The target is a DUF2325 domain-containing protein: MSVVIIGGNDRMISEYKQICKEYQCKAKVFTQMPGNLKGQIGNPDLLVLFTSTVSHKMINSALKEASKKNLSIARCHSASSTALKSILSDHFIVS

The starting binder is an antibody Fv: VH: QVQLQESGPGLVAPSQSLSITCTVSGFSLRRSEINWVRQPPGKGLEWLGMITPSGRTYYNSALKSRLSISKDNSKSQVFLKMNSLHTDDTARYYCARSNVLSPNYWGQGTTVTVSS VL: DIVLTQSPASLSASVGETVTITCRASGNIYGDLAWYQQKQGKSPQLLVYYASILEDGVPSRFSGSGSGTQYSLKINSLQPDDFGSYYCQHDSTPPYTFGGGTKLEIK

In silico complex, binder last:
């Protein structure tokens, strides 16, 4: 299972990856919007947007790209570990 | 080709239970969020609940004690059950799939009348 | 629970007019707002999601805006096909409540 995370706190990248690993997911984390959004997000099983750390224009671009690729996407204003765990629990079963 | 089709009992007596099946096609139910929404005659839309891809459920706070949502991914079916029916539960019941964030594919709905 | 207050409840307008419908949330929903059109006897159809993104196939005379607790749907140059009911819905945190609706009628 693959997860792409856009936004969040730079200092939490390792924690985000560890949380995703608990759900048997490999994570790519971009704490700022990547310059080549189409190429960088690929086709993950879930795209996560932490909206408090990215601009509205970037959020809209990511949502439109996710729609074109028929990706599963979640967004949350909070970028906390609790928010990420809640998102992952809605999409994946812990085994 | 995304399709959702609700199937329900039509007429139900008060105090009995309602069971509605949403049969879906053209997309993966396992990866999808499915919402249940109802609309009483001549009135607005009321969100009832939803089931997440992982099978977690969330419900309308006022109706939570009477509602149960479940699914069978292998059959491409989502189920709504509502207990202890009242005449106020007379409505058209919809299931809907979300695109990115919001329901964009709706079934036609099925009318349920609660009457003696 | 977030309560959405939609106004006006009903509205009469002529073809070619511009109308605005508002949706007020009881708490911050961070742009997590959708707009739906429902014609008599039909299922709702999504118009706008995330406050301002038009669903594919929706005419550009529809536009959504807002942030925080205040959101609007604007319809420029009304067409005969635009008459019907309009609903807002938030999808910030469950429960994903709807507004009370706005009925748009031909004058």
């Amino acid at each position: 299972m693959s997860v792409v995370i856009i936004g969040g706190n730079d200092r939490m990248i390792s924690e985000y990856k560890q949380i995703c690993k608990e759900y048997q997911c490999k994570a790519k984390v971009f704490t700022q919007m990547p310059g080549n959004l189409k190429g960088q997000i690929g086709n993950p099983d879930l795209l996560v947007l932490f909206t408090s750390t990215v601009s509205h224009k970037m959020i809209n671009s990511a949502l439109k790209e996710a729609s074109k690729k028929n990706l599963s996407i979640a967004r949350c204003h909070s970028a906390s570990s609790t928010a990420l765990k809640s998102i992952l629990s809605d999409h994946f079963i812990v085994s | 080709q995304v399709q959702l089709q609700e199937s329900g009992p039509g007429l139900v007596a008060p105090s009995q239970s309602l069971s509605i099946t949403c049969t879906v096609s053209g997309f993966s139910l396992r990866r999808s969020e499915i919402n249940w929404v109802r609309q009483p005659p001549g009135k607005g839309l009321e969100w009832l609940g939803m089931i997440t891809p992982s099978g977690r459920t969330y419900y309308n706070s006022a109706l939570k004690s009477r509602l149960s949502i479940s699914k069978d991914n292998s059959k491409s079916q989502v189920f709504l059950k509502m207990n202890s029916l009242h005449t106020d539960d007379t409505a058209r019941y919809y299931c809907a799939r979300s695109n990115v964030l919001s329901p964009n594919y709706w079934g036609q709905g099925t009318t349920v009348t609660v009457s003696s | 629970d977030i309560v959405l207050t939609q106004s006006p409840a009903s509205l009469s307008a002529s073809v070619g007019e511009t109308v605005t419908i508002t949706c007020r949330a009881s708490g911050n929903i961070y742009g997590d707002l959708a707009w739906y059109q429902q014609k008599q006897g039909k299922s709702p159809q999504l118009l706008v999601y995330y406050a301002s993104i038009l669903e594919d196939g929706v005419p550009s005379r529809f536009s959504g805006s807002g942030s925080g607790t205040q959101y609007s749907l604007k319809i420029n140059s009304l067409q005969p096909d635009d008459f019907g009911s309009y609903y807002c819905q938030h999808d910030s945190t469950p429960p994903y409540t709807f507004g009370g609706g706005t009925k748009l009628e031909i004058k």

Binder residues carry H: or L: for the heavy or light chain, each numbered sequentially; target residues have no prefix. CDR-H2 meets the target helix bearing Ser89, Asp90 and His91. CDR-H3 and the light chain cover helical Ile59, Leu63 and Ser67, along with Ile73 and Arg75 on a strand. All structures and binding changes are a model's predictions, not measurements.

## Mutant 1

Q: What does H:Thr52→Val/H:Arg56→Thr do in CDR-H2?

A: Predicted affinity is far lower. Valine still rests against Asp90 but cannot hydrogen-bond to its backbone, and threonine loses arginine's salt bridge. Asp90 seems to need polar partners.

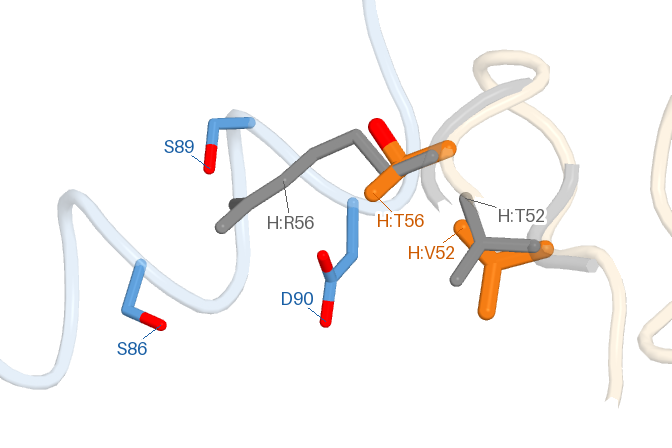
H:Thr52→Val/H:Arg56→Thr near Ser89 and Asp90, with old side chains gray, new ones orange and target residues blue. Dashes in these pictures mark polar contacts in a single prediction; the text goes by what most predictions agree on, which may be fewer bonds.

## Mutant 2

Q: How does H:Ser54→Ala/H:Asn99→His fare?

A: Predicted binding improves, making this the incumbent, the design that subsequent swaps build on. H:Ala54 gives up serine's side-chain hydrogen bonds but keeps the backbone bond to Asp90 and packs against it. In CDR-H3, H:His99 newly reaches Ser67 and hydrogen-bonds to Asn70. Either swap could be responsible.

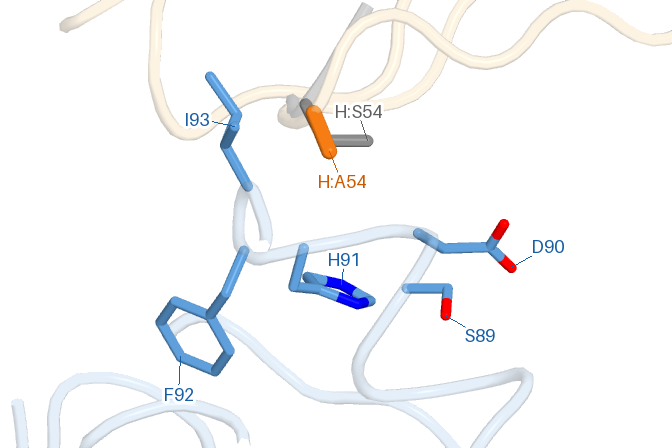
H:Ser54→Ala beside Asp90, His91 and Phe92.

## Mutant 3

Q: What follows from H:Pro53→Phe/H:Val100→His/H:Leu101→Tyr/L:Tyr50→Asn?

A: The modelled interaction gets much weaker. The proline lay against His91, and the other three surrounded Leu63. Disrupted hydrophobic packing is plausible, but the mutant cannot be placed reliably.

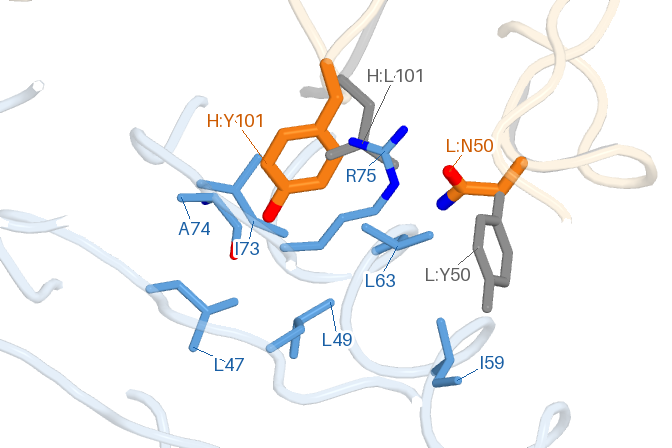
H:Leu101→Tyr/L:Tyr50→Asn, laid onto the incumbent's pose near Leu63 and Arg75.

## Mutant 4

Q: Where does H:Thr52→Lys/H:Ala54→Trp/H:Val100→Leu/L:Asp32→Trp lead?

A: Predicted binding is sharply reduced. The tryptophans reach Ile93 and Leu63, but L:Trp32 forfeits a salt bridge to Arg75. H:Leu100 leaves Leu63 and Ile73, H:Lys52 only grazes Asp90, and H:Tyr58 loses it too. The added bulk probably displaces useful contacts.

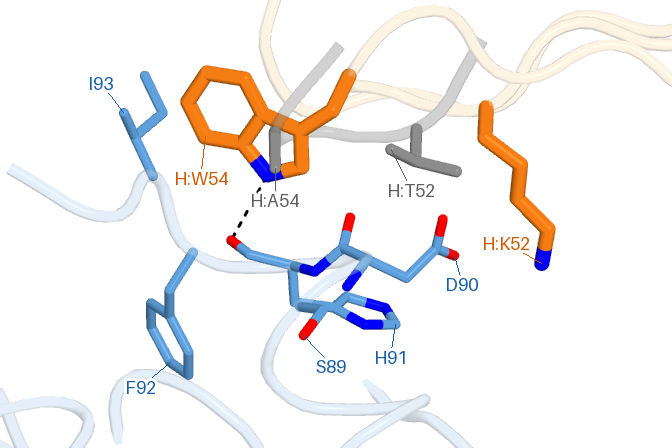
H:Thr52→Lys/H:Ala54→Trp near Asp90, His91 and Ile93.

## Mutant 5

Q: What about H:Pro53→Ser/H:His99→Tyr/L:Tyr30→Asn/L:Tyr50→Asp?

A: Predicted affinity is much lower. Small polar groups replace rings that covered His91, His77 and the Ile59–Leu63 patch, while H:His99 had engaged Ser67 and Asn70. Lost packing may matter, though the pose is too uncertain to tell.

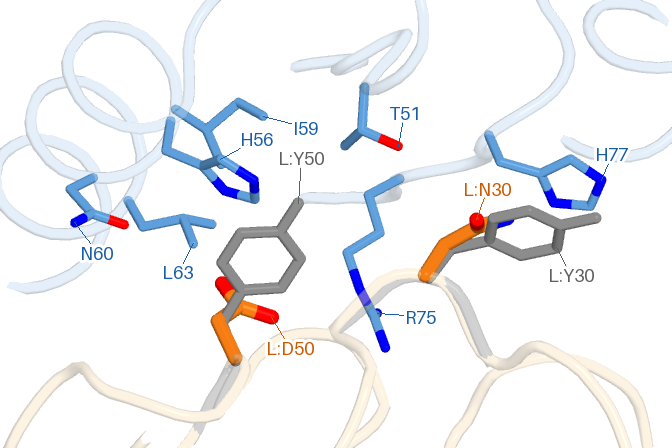
L:Tyr30→Asn/L:Tyr50→Asp, overlaid on the incumbent's pose near Ile59, Leu63 and His77.

## Mutant 6

Q: What comes of H:Arg31→Lys/H:Ser98→Thr/H:Leu101→Ile/L:Ser92→Phe?

A: Predicted binding is essentially unchanged, so the incumbent stays. Isoleucine, similar to leucine in size and hydrophobicity, keeps the contacts with Leu63 and Arg75. The other positions make little or no contact.

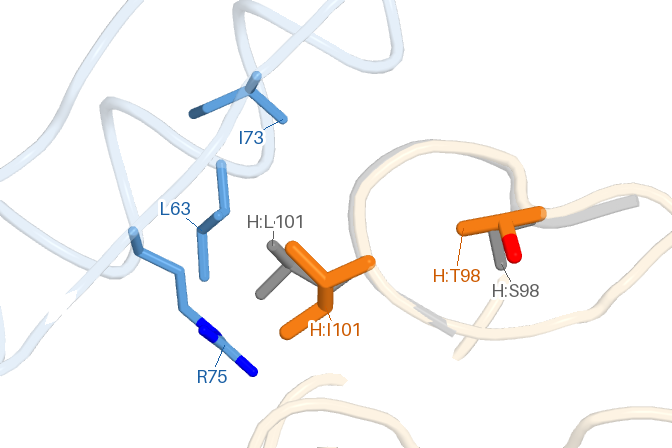
H:Ser98→Thr/H:Leu101→Ile with Leu63, Ile73 and Arg75.

## Mutant 7

Q: How does H:Tyr58→Val/L:Tyr49→Phe compare?

A: The modelled interaction is far weaker. In CDR-H2, H:Tyr58 packed against Asp90 and hydrogen-bonded to it; the short valine does neither. The light-chain framework position is marginal before and after, so the heavy-chain swap is the likelier cause.

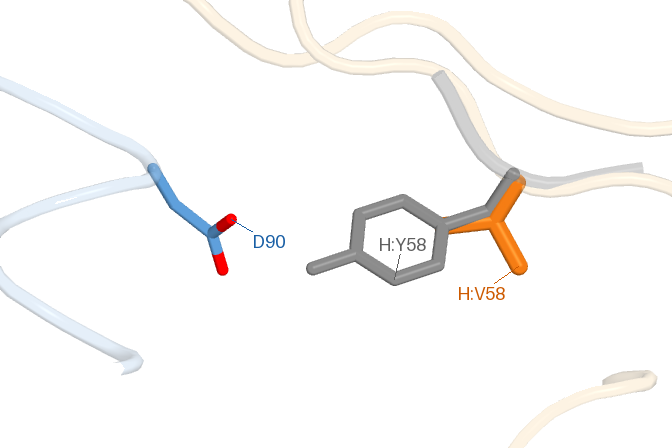
H:Tyr58→Val with Asp90.

## Mutant 8

Q: What happens with H:Arg31→Lys/H:His99→Phe?

A: Predicted affinity stays about level. H:Lys31 remains peripheral, and phenylalanine keeps the Ser67 contact without bonding to Asn70. That hydrogen bond therefore looks dispensable.

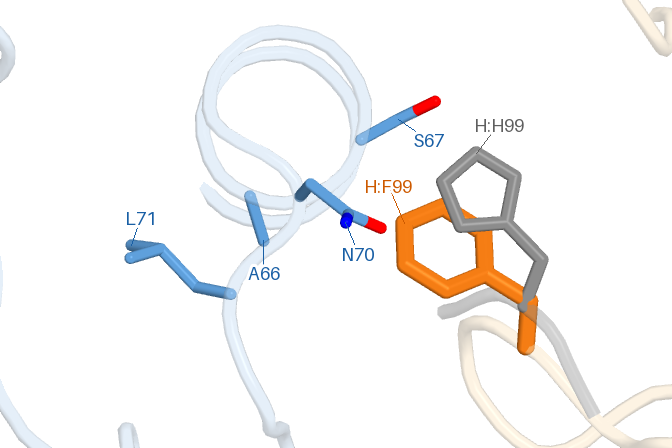
H:His99→Phe near Ser67 and Asn70.

## Mutant 9

Q: What do two leucines, H:Arg56→Leu/L:Tyr50→Leu, bring?

A: Predicted binding is greatly reduced. Leucine offers neither the charge that paired with Asp90 nor the ring that spanned Ile59, Leu63 and Arg75. Either loss could matter, but no dependable pose emerges to show the new contacts.

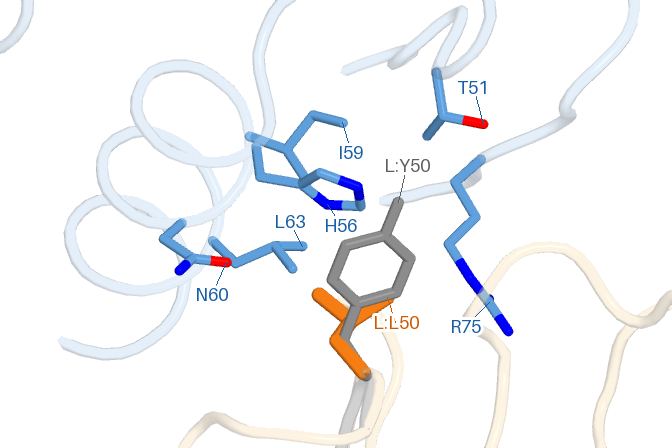
L:Tyr50→Leu, superimposed on the incumbent's pose near Ile59, Leu63 and Arg75.

## Mutant 10

Q: What is the effect of L:Ser52→Asp/L:Asp91→Gly?

A: Predicted affinity is higher, and this becomes the incumbent. In CDR-L2, serine only brushed Asn60, whereas aspartate, a good acceptor, hydrogen-bonds to both His56 and Asn60. In CDR-L3, glycine loses a salt bridge to Arg75 but retains the backbone hydrogen bond. The new bonds may outweigh that loss.

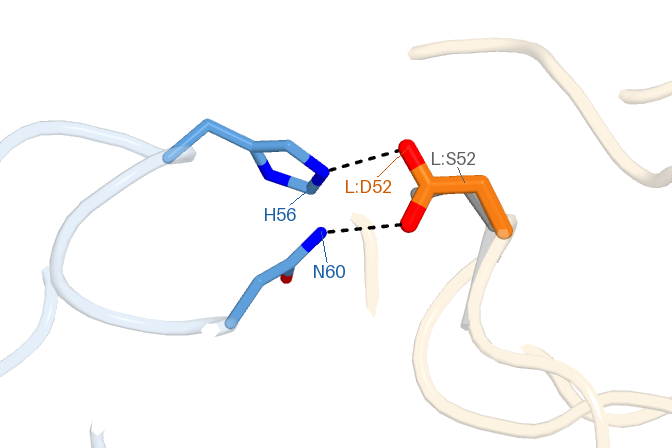
L:Ser52→Asp beside His56 and Asn60.

## Mutant 11

Q: How does H:Arg56→Lys/L:Asp32→Gln/L:Tyr50→Ala/L:Gly91→Pro turn out?

A: The modelled interaction gets weaker. Lysine preserves the Asp90 salt bridge, so the cause probably lies elsewhere. Alanine scarcely reaches the helix that tyrosine covered, and Arg75 loses both its salt bridge from L:Asp32 and its backbone bond from L:Gly91.

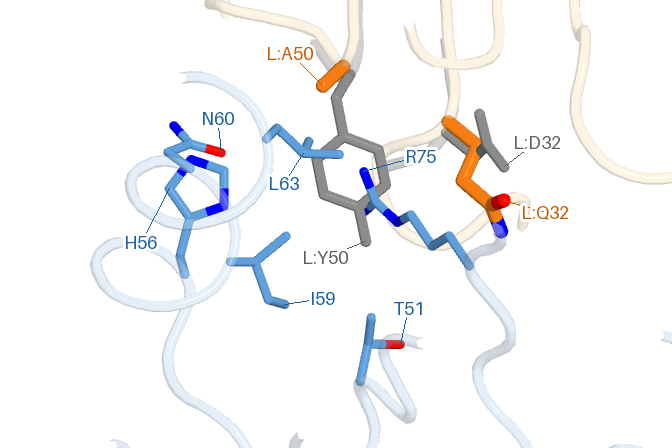
L:Asp32→Gln/L:Tyr50→Ala near His56, Leu63 and Arg75.

## Mutant 12

Q: What about H:Glu33→Ile/H:Ser98→Ile/H:Asn104→Ala/L:Gly31→Tyr?

A: The modelled interaction gets stronger, giving a new incumbent. None of these positions had a steady contact. Now L:Tyr31 in CDR-L1 lies against His56 and H:Ile33 brushes His91, while H:His99 releases Asn70. The added ring is a plausible contributor, though indirect effects of the heavy-chain swaps remain possible.

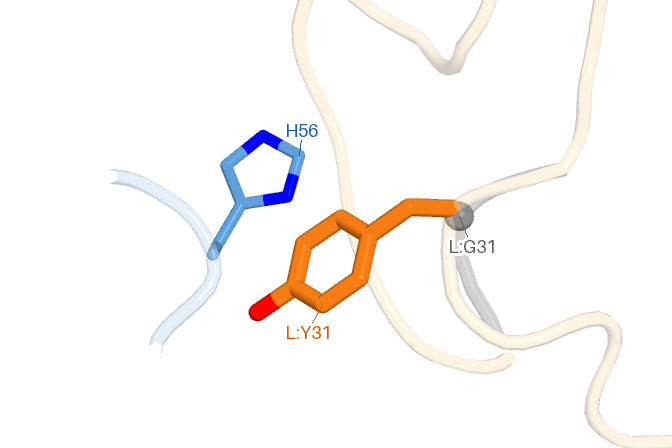
L:Gly31→Tyr beside His56.

## Mutant 13

Q: Where does H:Arg30→Thr/H:Arg31→Lys/H:Leu101→Thr/L:Ser92→Phe leave things?

A: Predicted affinity hardly moves. H:Thr101 loses Ile73 but keeps Leu63 and Arg75, including the backbone hydrogen bond. L:Phe92 gains contact with His77, and the two CDR-H1 positions stay at or beyond the interface's edge.

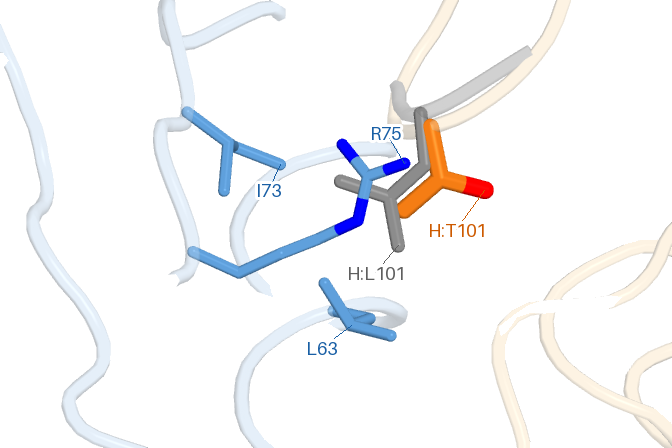
H:Leu101→Thr near Leu63, Ile73 and Arg75.

## Mutant 14

Q: And H:Arg31→Lys/H:Leu101→Thr alone?

A: Again, predicted binding is about unchanged. Threonine makes the same contacts without L:Phe92, suggesting that the smaller side chain is tolerated and that the phenylalanine was not masking a penalty.

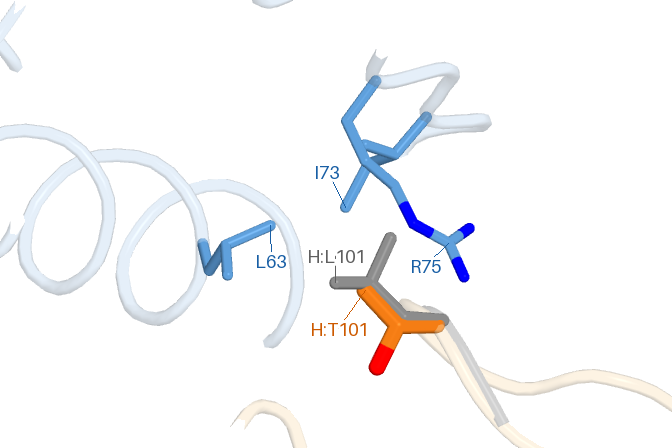
H:Leu101→Thr with Leu63, Ile73 and Arg75.

## Mutant 15

Q: What does H:Ala54→Val/L:Asp32→Gln do?

A: Predicted affinity is lower. Valine reproduces alanine's contacts, whereas neutral glutamine replaces the Arg75 salt bridge with a hydrogen bond. The missing charge is the likelier cause, although hydrogen bonds from H:Arg56 to Ser86 and H:Leu101 to Arg75 also disappear.

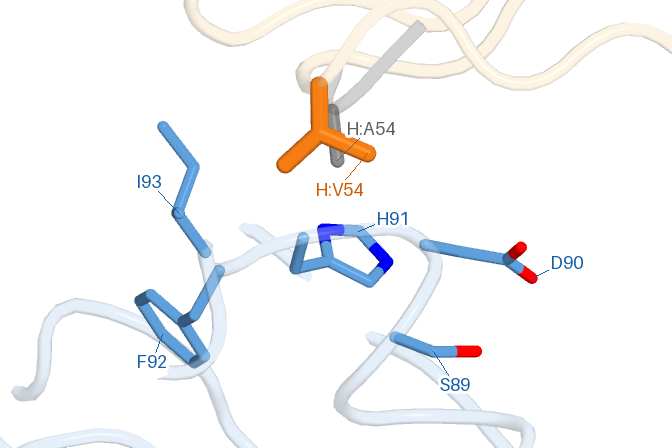
H:Ala54→Val beside Asp90, His91 and Phe92.

## Mutant 16

Q: How does H:Leu101→Trp/L:Tyr50→Leu fare?

A: Predicted binding is reduced. Tryptophan keeps the old contacts and adds Leu49, but L:Leu50 holds only Ile59, losing His56 and Leu63. L:Ile53 also leaves Leu63, and L:Gly91 loses its bond to Arg75. Thinner coverage of the helix may explain the result.

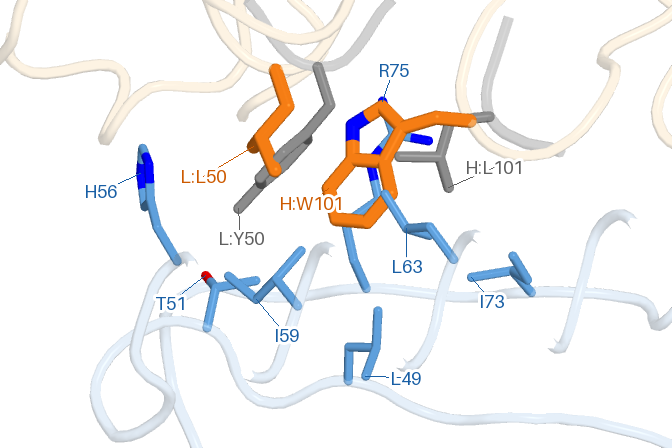
H:Leu101→Trp/L:Tyr50→Leu near Leu49, Ile59, Leu63 and Arg75.

## Mutant 17

Q: What follows from H:Arg56→Lys/H:Val100→Thr/L:Tyr31→His/L:Gly91→Glu?

A: The modelled interaction weakens. Lysine still pairs with Asp90, histidine still meets His56, and glutamate trades a backbone bond to Arg75 for a salt bridge. However, H:Thr100 only skims Leu63, Ser67 and Ile73, where valine packed. A hydroxyl may suit this largely hydrophobic patch poorly, though that swap is not tested alone.

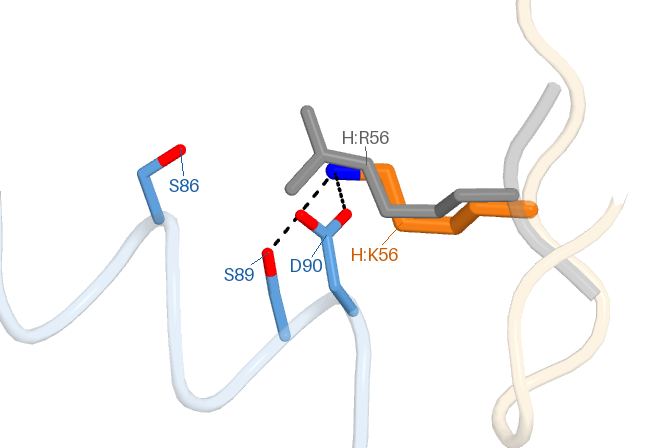
H:Arg56→Lys near Ser86, Ser89 and Asp90.

## What the target wants

Mutant 12, which also carries the swaps of mutants 2 and 10, is the best design, with far higher predicted affinity than the start: VH: QVQLQESGPGLVAPSQSLSITCTVSGFSLRRSIINWVRQPPGKGLEWLGMITPAGRTYYNSALKSRLSISKDNSKSQVFLKMNSLHTDDTARYYCARIHVLSPAYWGQGTTVTVSS VL: DIVLTQSPASLSASVGETVTITCRASGNIYYDLAWYQQKQGKSPQLLVYYADILEDGVPSRFSGSGSGTQYSLKINSLQPDDFGSYYCQHGSTPPYTFGGGTKLEIK

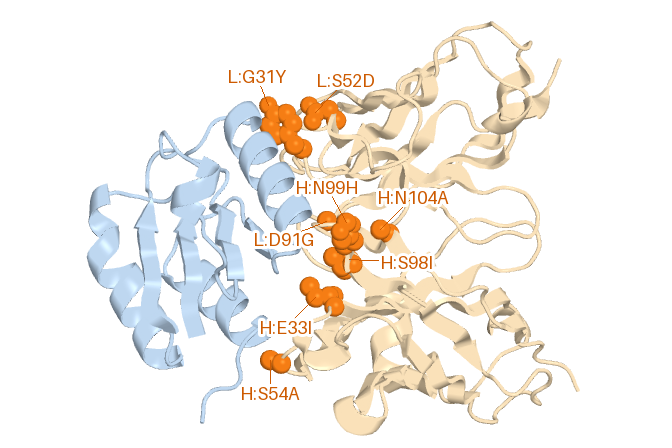
The final complex, with the target pale blue, the binder pale orange and side chains that differ from the start as orange spheres.

Around Asp90, the predictions favor hydrogen-bond donors and a positive charge, supplied by H:Thr52, H:Tyr58 and H:Arg56, with compact H:Pro53 and H:Ala54 against His91. Over Leu63 and Ile73, they favor nonpolar H:Val100 and H:Leu101, although the latter tolerates isoleucine or threonine. On the light chain, they favor aromatic L:Tyr50 across the helix, L:Tyr31 and L:Asp52 beside His56, and acidic L:Asp32 opposite Arg75.

They argue against stripping Asp90 of polar partners, crowding CDR-H2, neutralizing L:Asp32 or replacing the L:Tyr50 ring with a smaller side chain. Because every mutant combines swaps, these preferences for individual positions remain inferences.